# How a nanobody meets an acyl carrier protein

The starting design is a nanobody that sets all three of its binding loops against a mostly helical face of an acyl carrier protein from Nocardiaceae. Every structure and outcome here reflects a prediction model's view of the interface, not a lab measurement.

Target: MTIDDELRAIVAKTTGLQASDLADEDHVHDHLGLSSLDLIAVYGYFEDKYEISISDSEADEVLTLLQLQQLIQSKAAAGSQC

Starting design: QVQLAETGGGLVQPGGARTLSCAASESIVDMVYVGWYRQAPGKPRELVAEILDDDLTSYGDSLKGRFTISRDNAANTVNLQMNNLAPEDTALYYCNAIIFRGGRYRKYWGQGTQVTVSS

Structure prediction before any mutation:
């Protein structure tokens, strides 16, 4: 499965929304209603599964679902080369 | 401590079938992600199948059609149905689960169950 598929499923589970209702342009806080704690849990899933680390400064730059997906994808690709 | 238990391994004739099961030691935990992996001696570990929710599944290359992953909610297990087994399927099969507990996701590995397909 792709990281985009996983991310949409985990966000849907966290928010109670349907994965099909999530849009790339949705703001993670304002539109999706993810709290800071929710995002920490979401990042934690990917950090454990892909054995990666996402810094607070990297996370602070994420506003939309697409940006979240791109950050995670970038980190997972870099980690796999080690 | 949460522990994963794999069951269903053993010796199988070529063309045979097996169902492996992965269960957590604490029956009330939610195994959000489960992946079945295998490793034969001298080979890299490979993904066999994975399931995140009932509709989100993925399979290793050329394993789709022979292998099927599913959740059994009544048993609280994730099962791997393996059909038309061949000697190249001989490996240690083990599950990886990501469990949401105490406000966080954590990854666990099982000890594995051996599947041996006679040549």

CDR1 lies against the target's K13, Y45 and K49. CDR2 covers the target's N-terminal M1 and first helix, while CDR3 runs along its helix from A41 to K49. Each mutant is made from, and compared with, the best design so far. All substitutions are in the nanobody.

## CDR2 and the target's N-terminus

Q: L52 rests on the target's M1, E6, A9 and I10, and S58 hydrogen-bonds to the M1 backbone. Does L52R with S58Y improve the fit?

A: No, predicted binding worsens sharply, and no reliable pose emerges. The larger side chains may crowd M1, though either could be responsible.

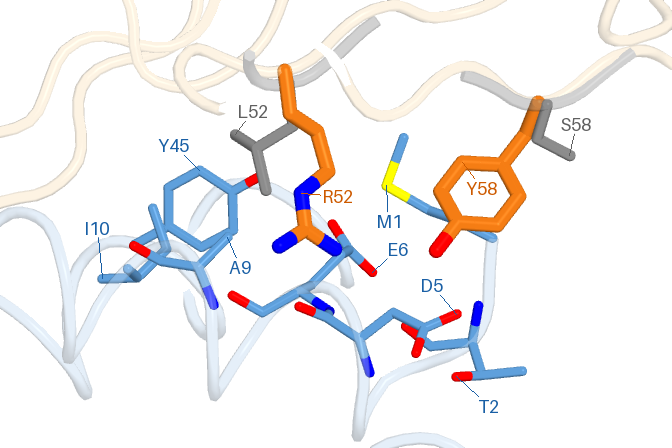
L52R and S58Y overlaid on the earlier pose near M1, E6 and A9, with old side chains gray, new ones orange and target residues blue. These views use one predicted model apiece and draw its polar contacts as dashes; the text counts only contacts that most of the models share.

Q: E50 hydrogen-bonds to the target's M1 backbone and forms a salt bridge with its K49. Does E50I compromise binding?

A: Yes, predicted binding is badly compromised. Isoleucine's side chain can make neither polar interaction, which probably matters here.

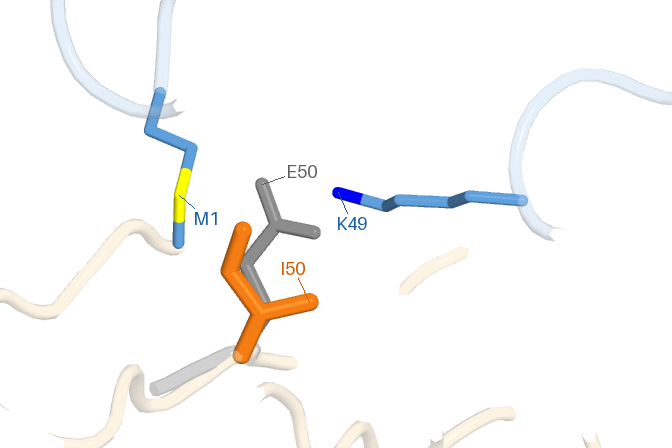
E50I overlaid on the earlier pose, beside target M1 and K49.

## Around the target's Y45, K49 and M1

Q: Y33 and I98 both lean on the target's Y45 and K49. What is Y33D with I98M likely to do to binding?

A: Likely diminish it greatly. Trading an aromatic ring for a short acid may strip away packing, but the two effects cannot be separated.

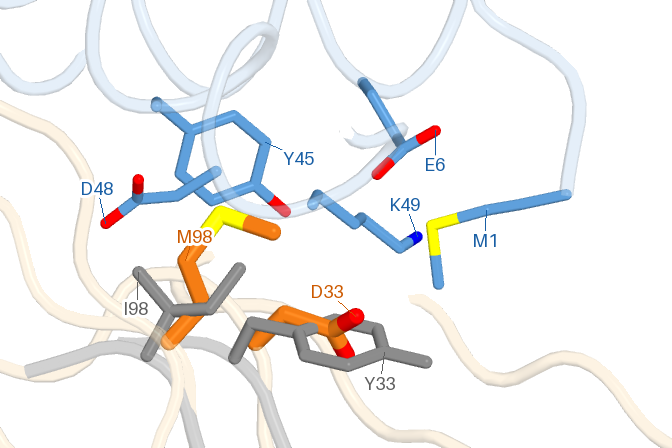
Y33D and I98M placed on the earlier pose, near target Y45 and K49.

Q: R106 only grazes the target's D48. Any binding benefit from R106K?

A: None. It is a large predicted liability. The charge stays the same, and so faint a contact does not explain the result.

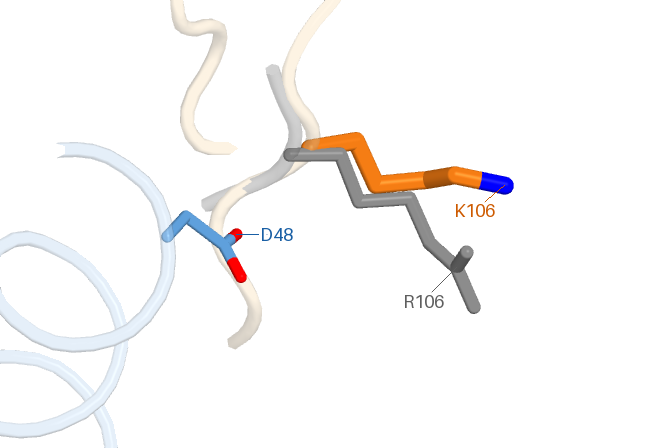
R106K beside target D48.

Q: Y33Q replaces the ring lying against the target's Y45 and K49. Gain, loss or no change?

A: A large predicted loss. This mutant isolates position 33, suggesting that a flexible amide cannot reproduce tyrosine's fit.

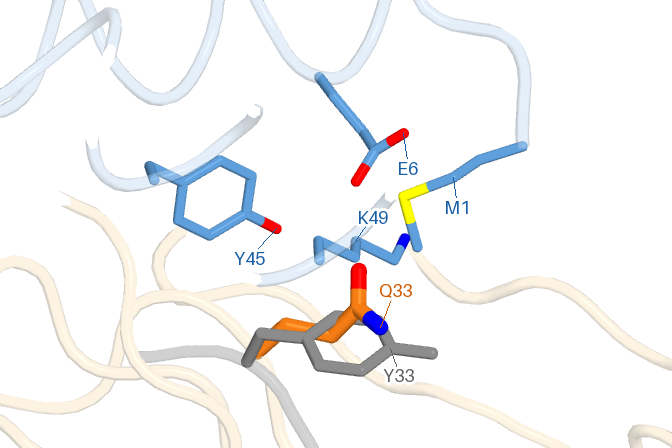
Y33Q overlaid on the earlier pose, near target Y45 and K49.

Q: Y33V and L52V shorten side chains that meet the target's Y45 and first helix, respectively. Would this mutant be preferred over the best design so far?

A: No, the starting design is predicted to bind far better. Valine is hydrophobic but may lack the reach for one or both sites.

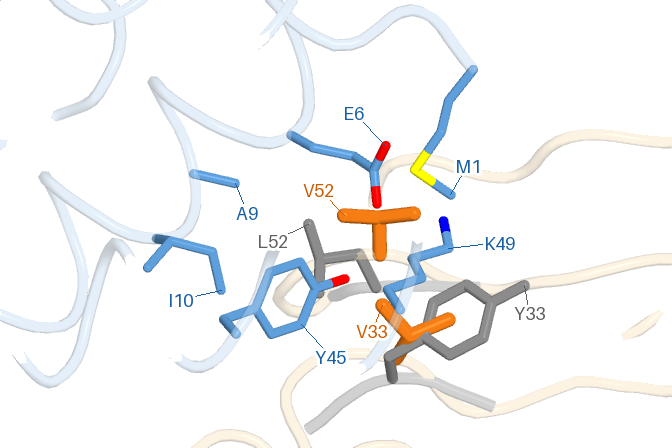
Y33V and L52V placed on the earlier pose, near target A9, I10 and Y45.

Q: L56 touches the target's M1 and D5, and S58 also holds M1. Does L56A with S58Y improve complementarity?

A: No, modelled binding is much worse. Alanine may leave a gap, tyrosine may crowd the terminus, or both.

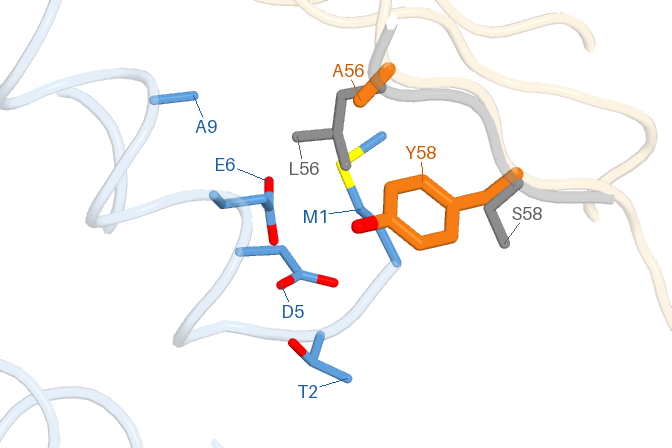
L56A and S58Y overlaid on the earlier pose, near target M1 and D5.

Q: Does S58M, which removes the hydroxyl beside the target's M1 backbone, compromise binding?

A: Yes, severely, according to the prediction. A small side chain that can hydrogen-bond seems to suit this position better than a long, nonpolar one.

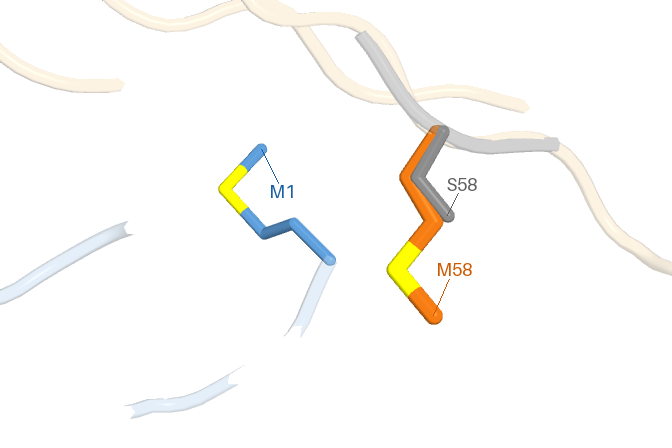
S58M placed on the earlier pose, beside target M1.

Q: Y33 sits against the target's Y45 and K49, while F100 just brushes its A41. What is Y33W with F100V likely to do?

A: Likely weaken binding a great deal. Aromatic character alone may not be enough at position 33, although F100V could also be the cause.

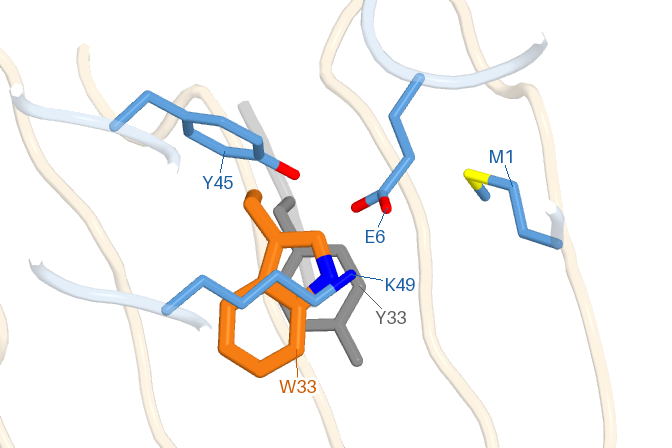
Y33W near target E6, Y45 and K49.

## The target's K13 and the reach of CDR3

Q: D30 forms a salt bridge with the target's K13. Any benefit from D30Q?

A: None. Predicted binding falls steeply, probably because a neutral amide cannot balance the lysine's charge.

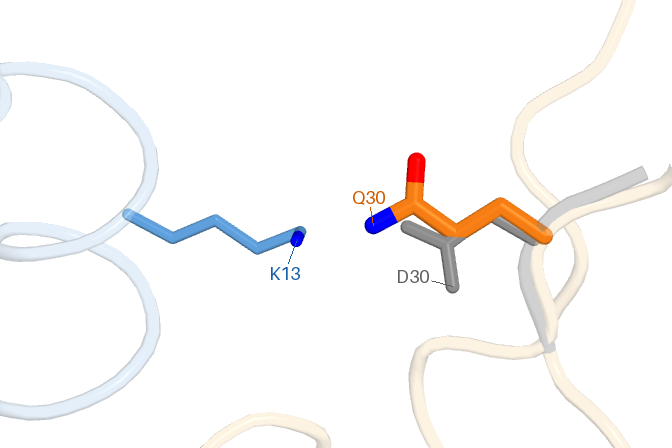
D30Q overlaid on the earlier pose, beside target K13.

Q: G103 makes only glancing contact with the target's A41. Gain, loss or no change from G103R?

A: A predicted gain, making this the best design so far. R103 forms a salt bridge with the target's D38 and a hydrogen bond to its T14 backbone. Arginine's length and charge probably recruit partners that glycine cannot reach.

Elsewhere, V32, L52 and F100 gain packing against the target's I10, D5 and K13, respectively. E50 loses its polar links to target M1 and K49, and L56 slips off M1.

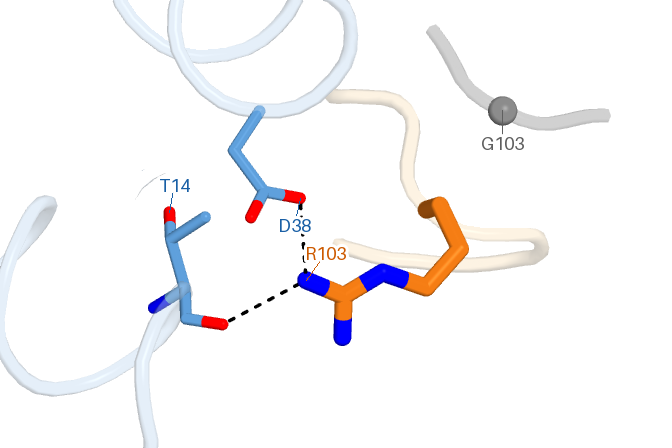
G103R with target T14 and D38.

Q: In this design, Y105 lies against the target's I10, A41 and Y45 and hydrogen-bonds to T14 and the I10 backbone. K107 holds the target's D48 through packing, a salt bridge and a backbone hydrogen bond. Would a mutant with Y105F and K107Q be preferred?

A: Yes, it is predicted to bind better, and both substitutions join G103R. F105 keeps the ring's packing without the hydrogen bonds, and Q107 hydrogen-bonds to D48. L52 gains contact with target A9 as V32 leaves target I10. The largely nonpolar patch may suit phenylalanine, but neither substitution can be credited alone.

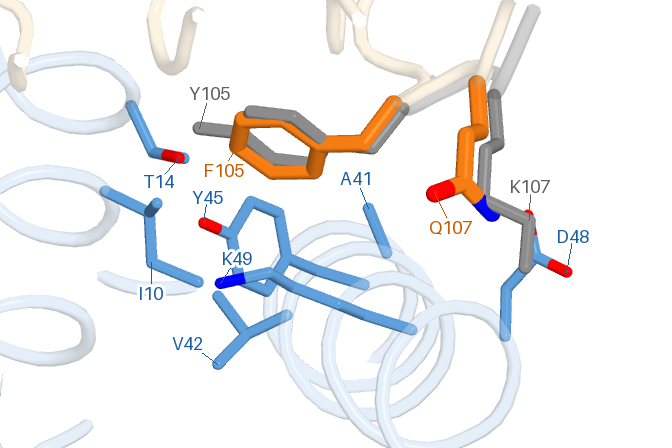
Y105F and K107Q among target I10, T14, A41, Y45 and D48.

## Aromatic contacts and their charged neighbours

Q: E50 now rests on the target's M1, D54 skims its A19, and F105 covers its I10, A41 and Y45. Do E50D, D54P and F105K improve the fit?

A: No, predicted binding worsens greatly. A charge on the nonpolar patch is a plausible cause, though proline could also distort CDR2 and aspartate shortens the reach of position 50.

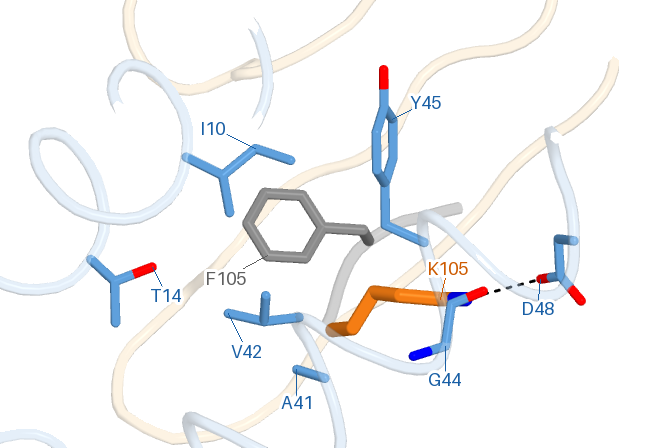
F105K near target I10, A41 and Y45.

Q: Y33 now leans on the target's K49. Does Y33F compromise binding?

A: Yes, modelled binding suffers badly. Only the hydroxyl is removed, so it appears to matter, although the packing contact does not reveal why.

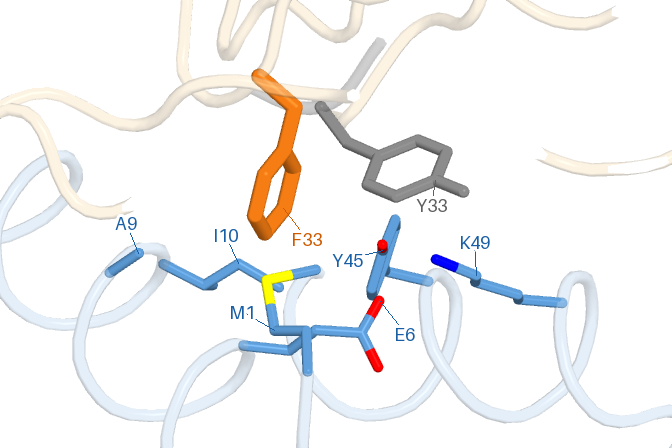
Y33F near target M1, E6, Y45 and K49.

Q: D53 forms a salt bridge with the target's K13. What is D53N likely to do to binding?

A: Likely diminish it sharply. Asparagine is about the same size, so it probably gives up the charge pairing without adding any packing in return.

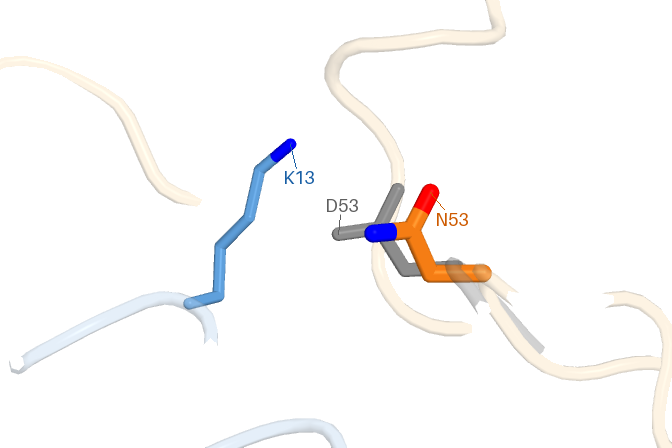
D53N beside target K13.

Q: S58 holds the target's M1, F100 covers its K13 and T14, and R103 pairs with its D38. Any benefit from S58K, F100I and R103Y together?

A: None. They are a major predicted liability. A small polar residue, a packed ring and a salt-bridging arginine are replaced at once, and any of these changes could be responsible.

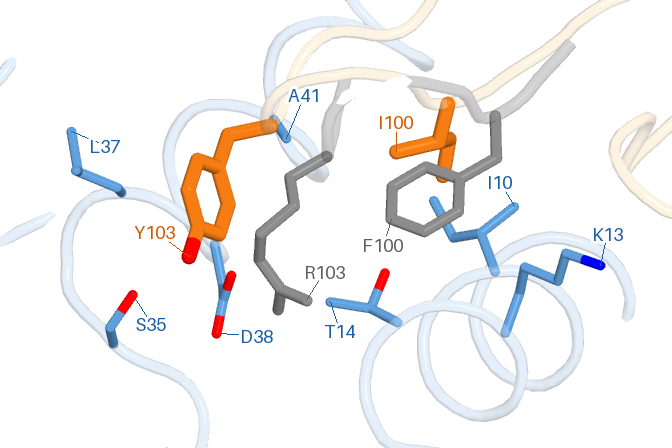
F100I and R103Y overlaid on the earlier pose, near target K13, T14 and D38.

Q: Y33 touches the target's K49, and E50 its M1. Gain, loss or no change from Y33A with E50Q?

A: A large predicted loss. This fits the apparent need for tyrosine at position 33, though neutralizing E50 may contribute.

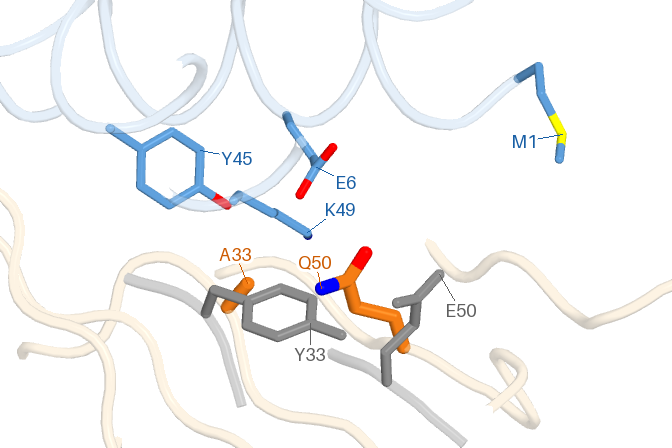
Y33A and E50Q near target M1, Y45 and K49.

Q: I28 has no lasting contact with the target, D54 skims its A19, and I98 rests on its Y45 and K49. Would a mutant with I28N, D54N and I98F be preferred?

A: Yes, it is predicted to bind better, and all three carry forward. F98 spans the target's Y45, D48 and K49, while N28 still lacks a steady contact and N54 only grazes target A9. The broader ring is a plausible explanation, but no mutant isolates it.

D30 and F105 also gain packing against target K13, and E50 recovers its salt bridge with K49. V29 loses a backbone hydrogen bond to K13, and F100 leaves target T14.

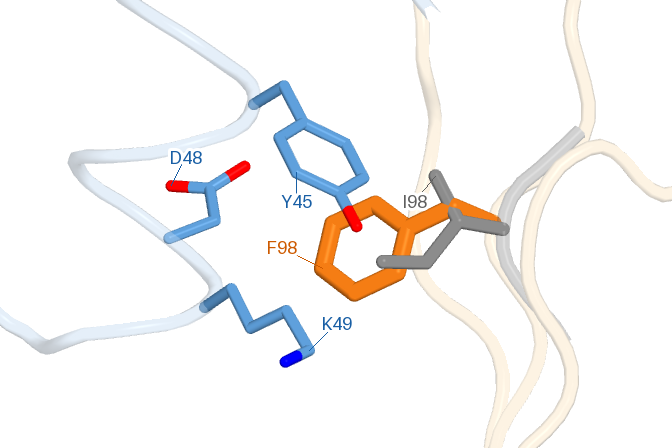
I98F with target Y45, D48 and K49.

Q: D53 still pairs with the target's K13. Does D53W improve complementarity?

A: No, predicted binding is about the same, so D53 stays. W53 lies across the target's A9, A12 and K13 and hydrogen-bonds to the A9 backbone. L56 regains target M1, while L52 loses target D5. Unlike asparagine, tryptophan may add enough contact to offset the missing salt bridge.

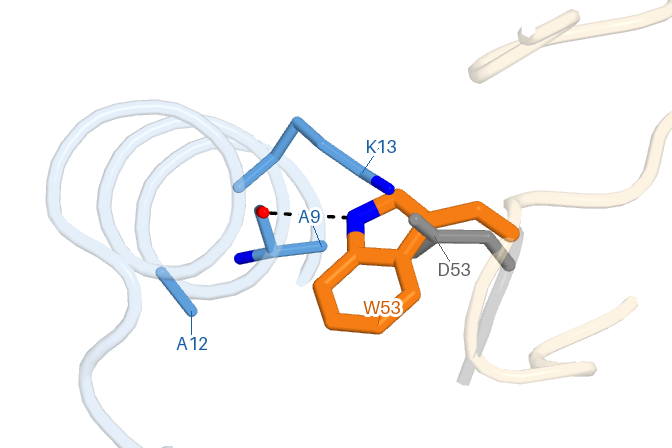
D53W with target A9, A12 and K13.

## The whole interface

The best design overall carries I28N, D54N, I98F, G103R, Y105F and K107Q. It is predicted to bind far better than the starting design, and its interface is modelled with confidence.

Final design: QVQLAETGGGLVQPGGARTLSCAASESNVDMVYVGWYRQAPGKPRELVAEILDNDLTSYGDSLKGRFTISRDNAANTVNLQMNNLAPEDTALYYCNAFIFRGRRFRQYWGQGTQVTVSS

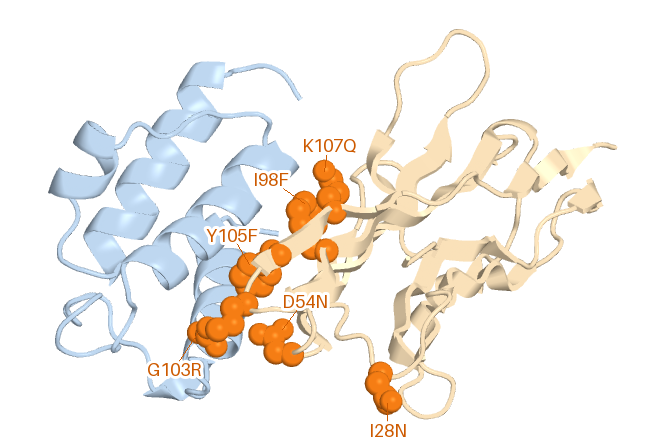
The final complex, with the target pale blue, the nanobody pale orange and the substituted side chains as orange spheres.

The predictions favor aromatic side chains around the target's Y45: tyrosine at nanobody position 33 and phenylalanine at 98 and 105, though both phenylalanines arrive alongside other substitutions. Around them, they favor complementary charges, with R103 reaching the target's D38, D30 and D53 meeting its K13, and E50 facing its K49. Position 53 also accepts tryptophan. Near the target's N-terminus, they favor keeping leucines at 52 and 56 and a small, hydrogen-bonding serine at 58.

They argue against replacing Y33, even with phenylalanine, enlarging S58, putting isoleucine at 50, or swapping D30 or D53 for a neutral amide. Even a conservative change at the edge deserves checking, since R106K is predicted to be very costly.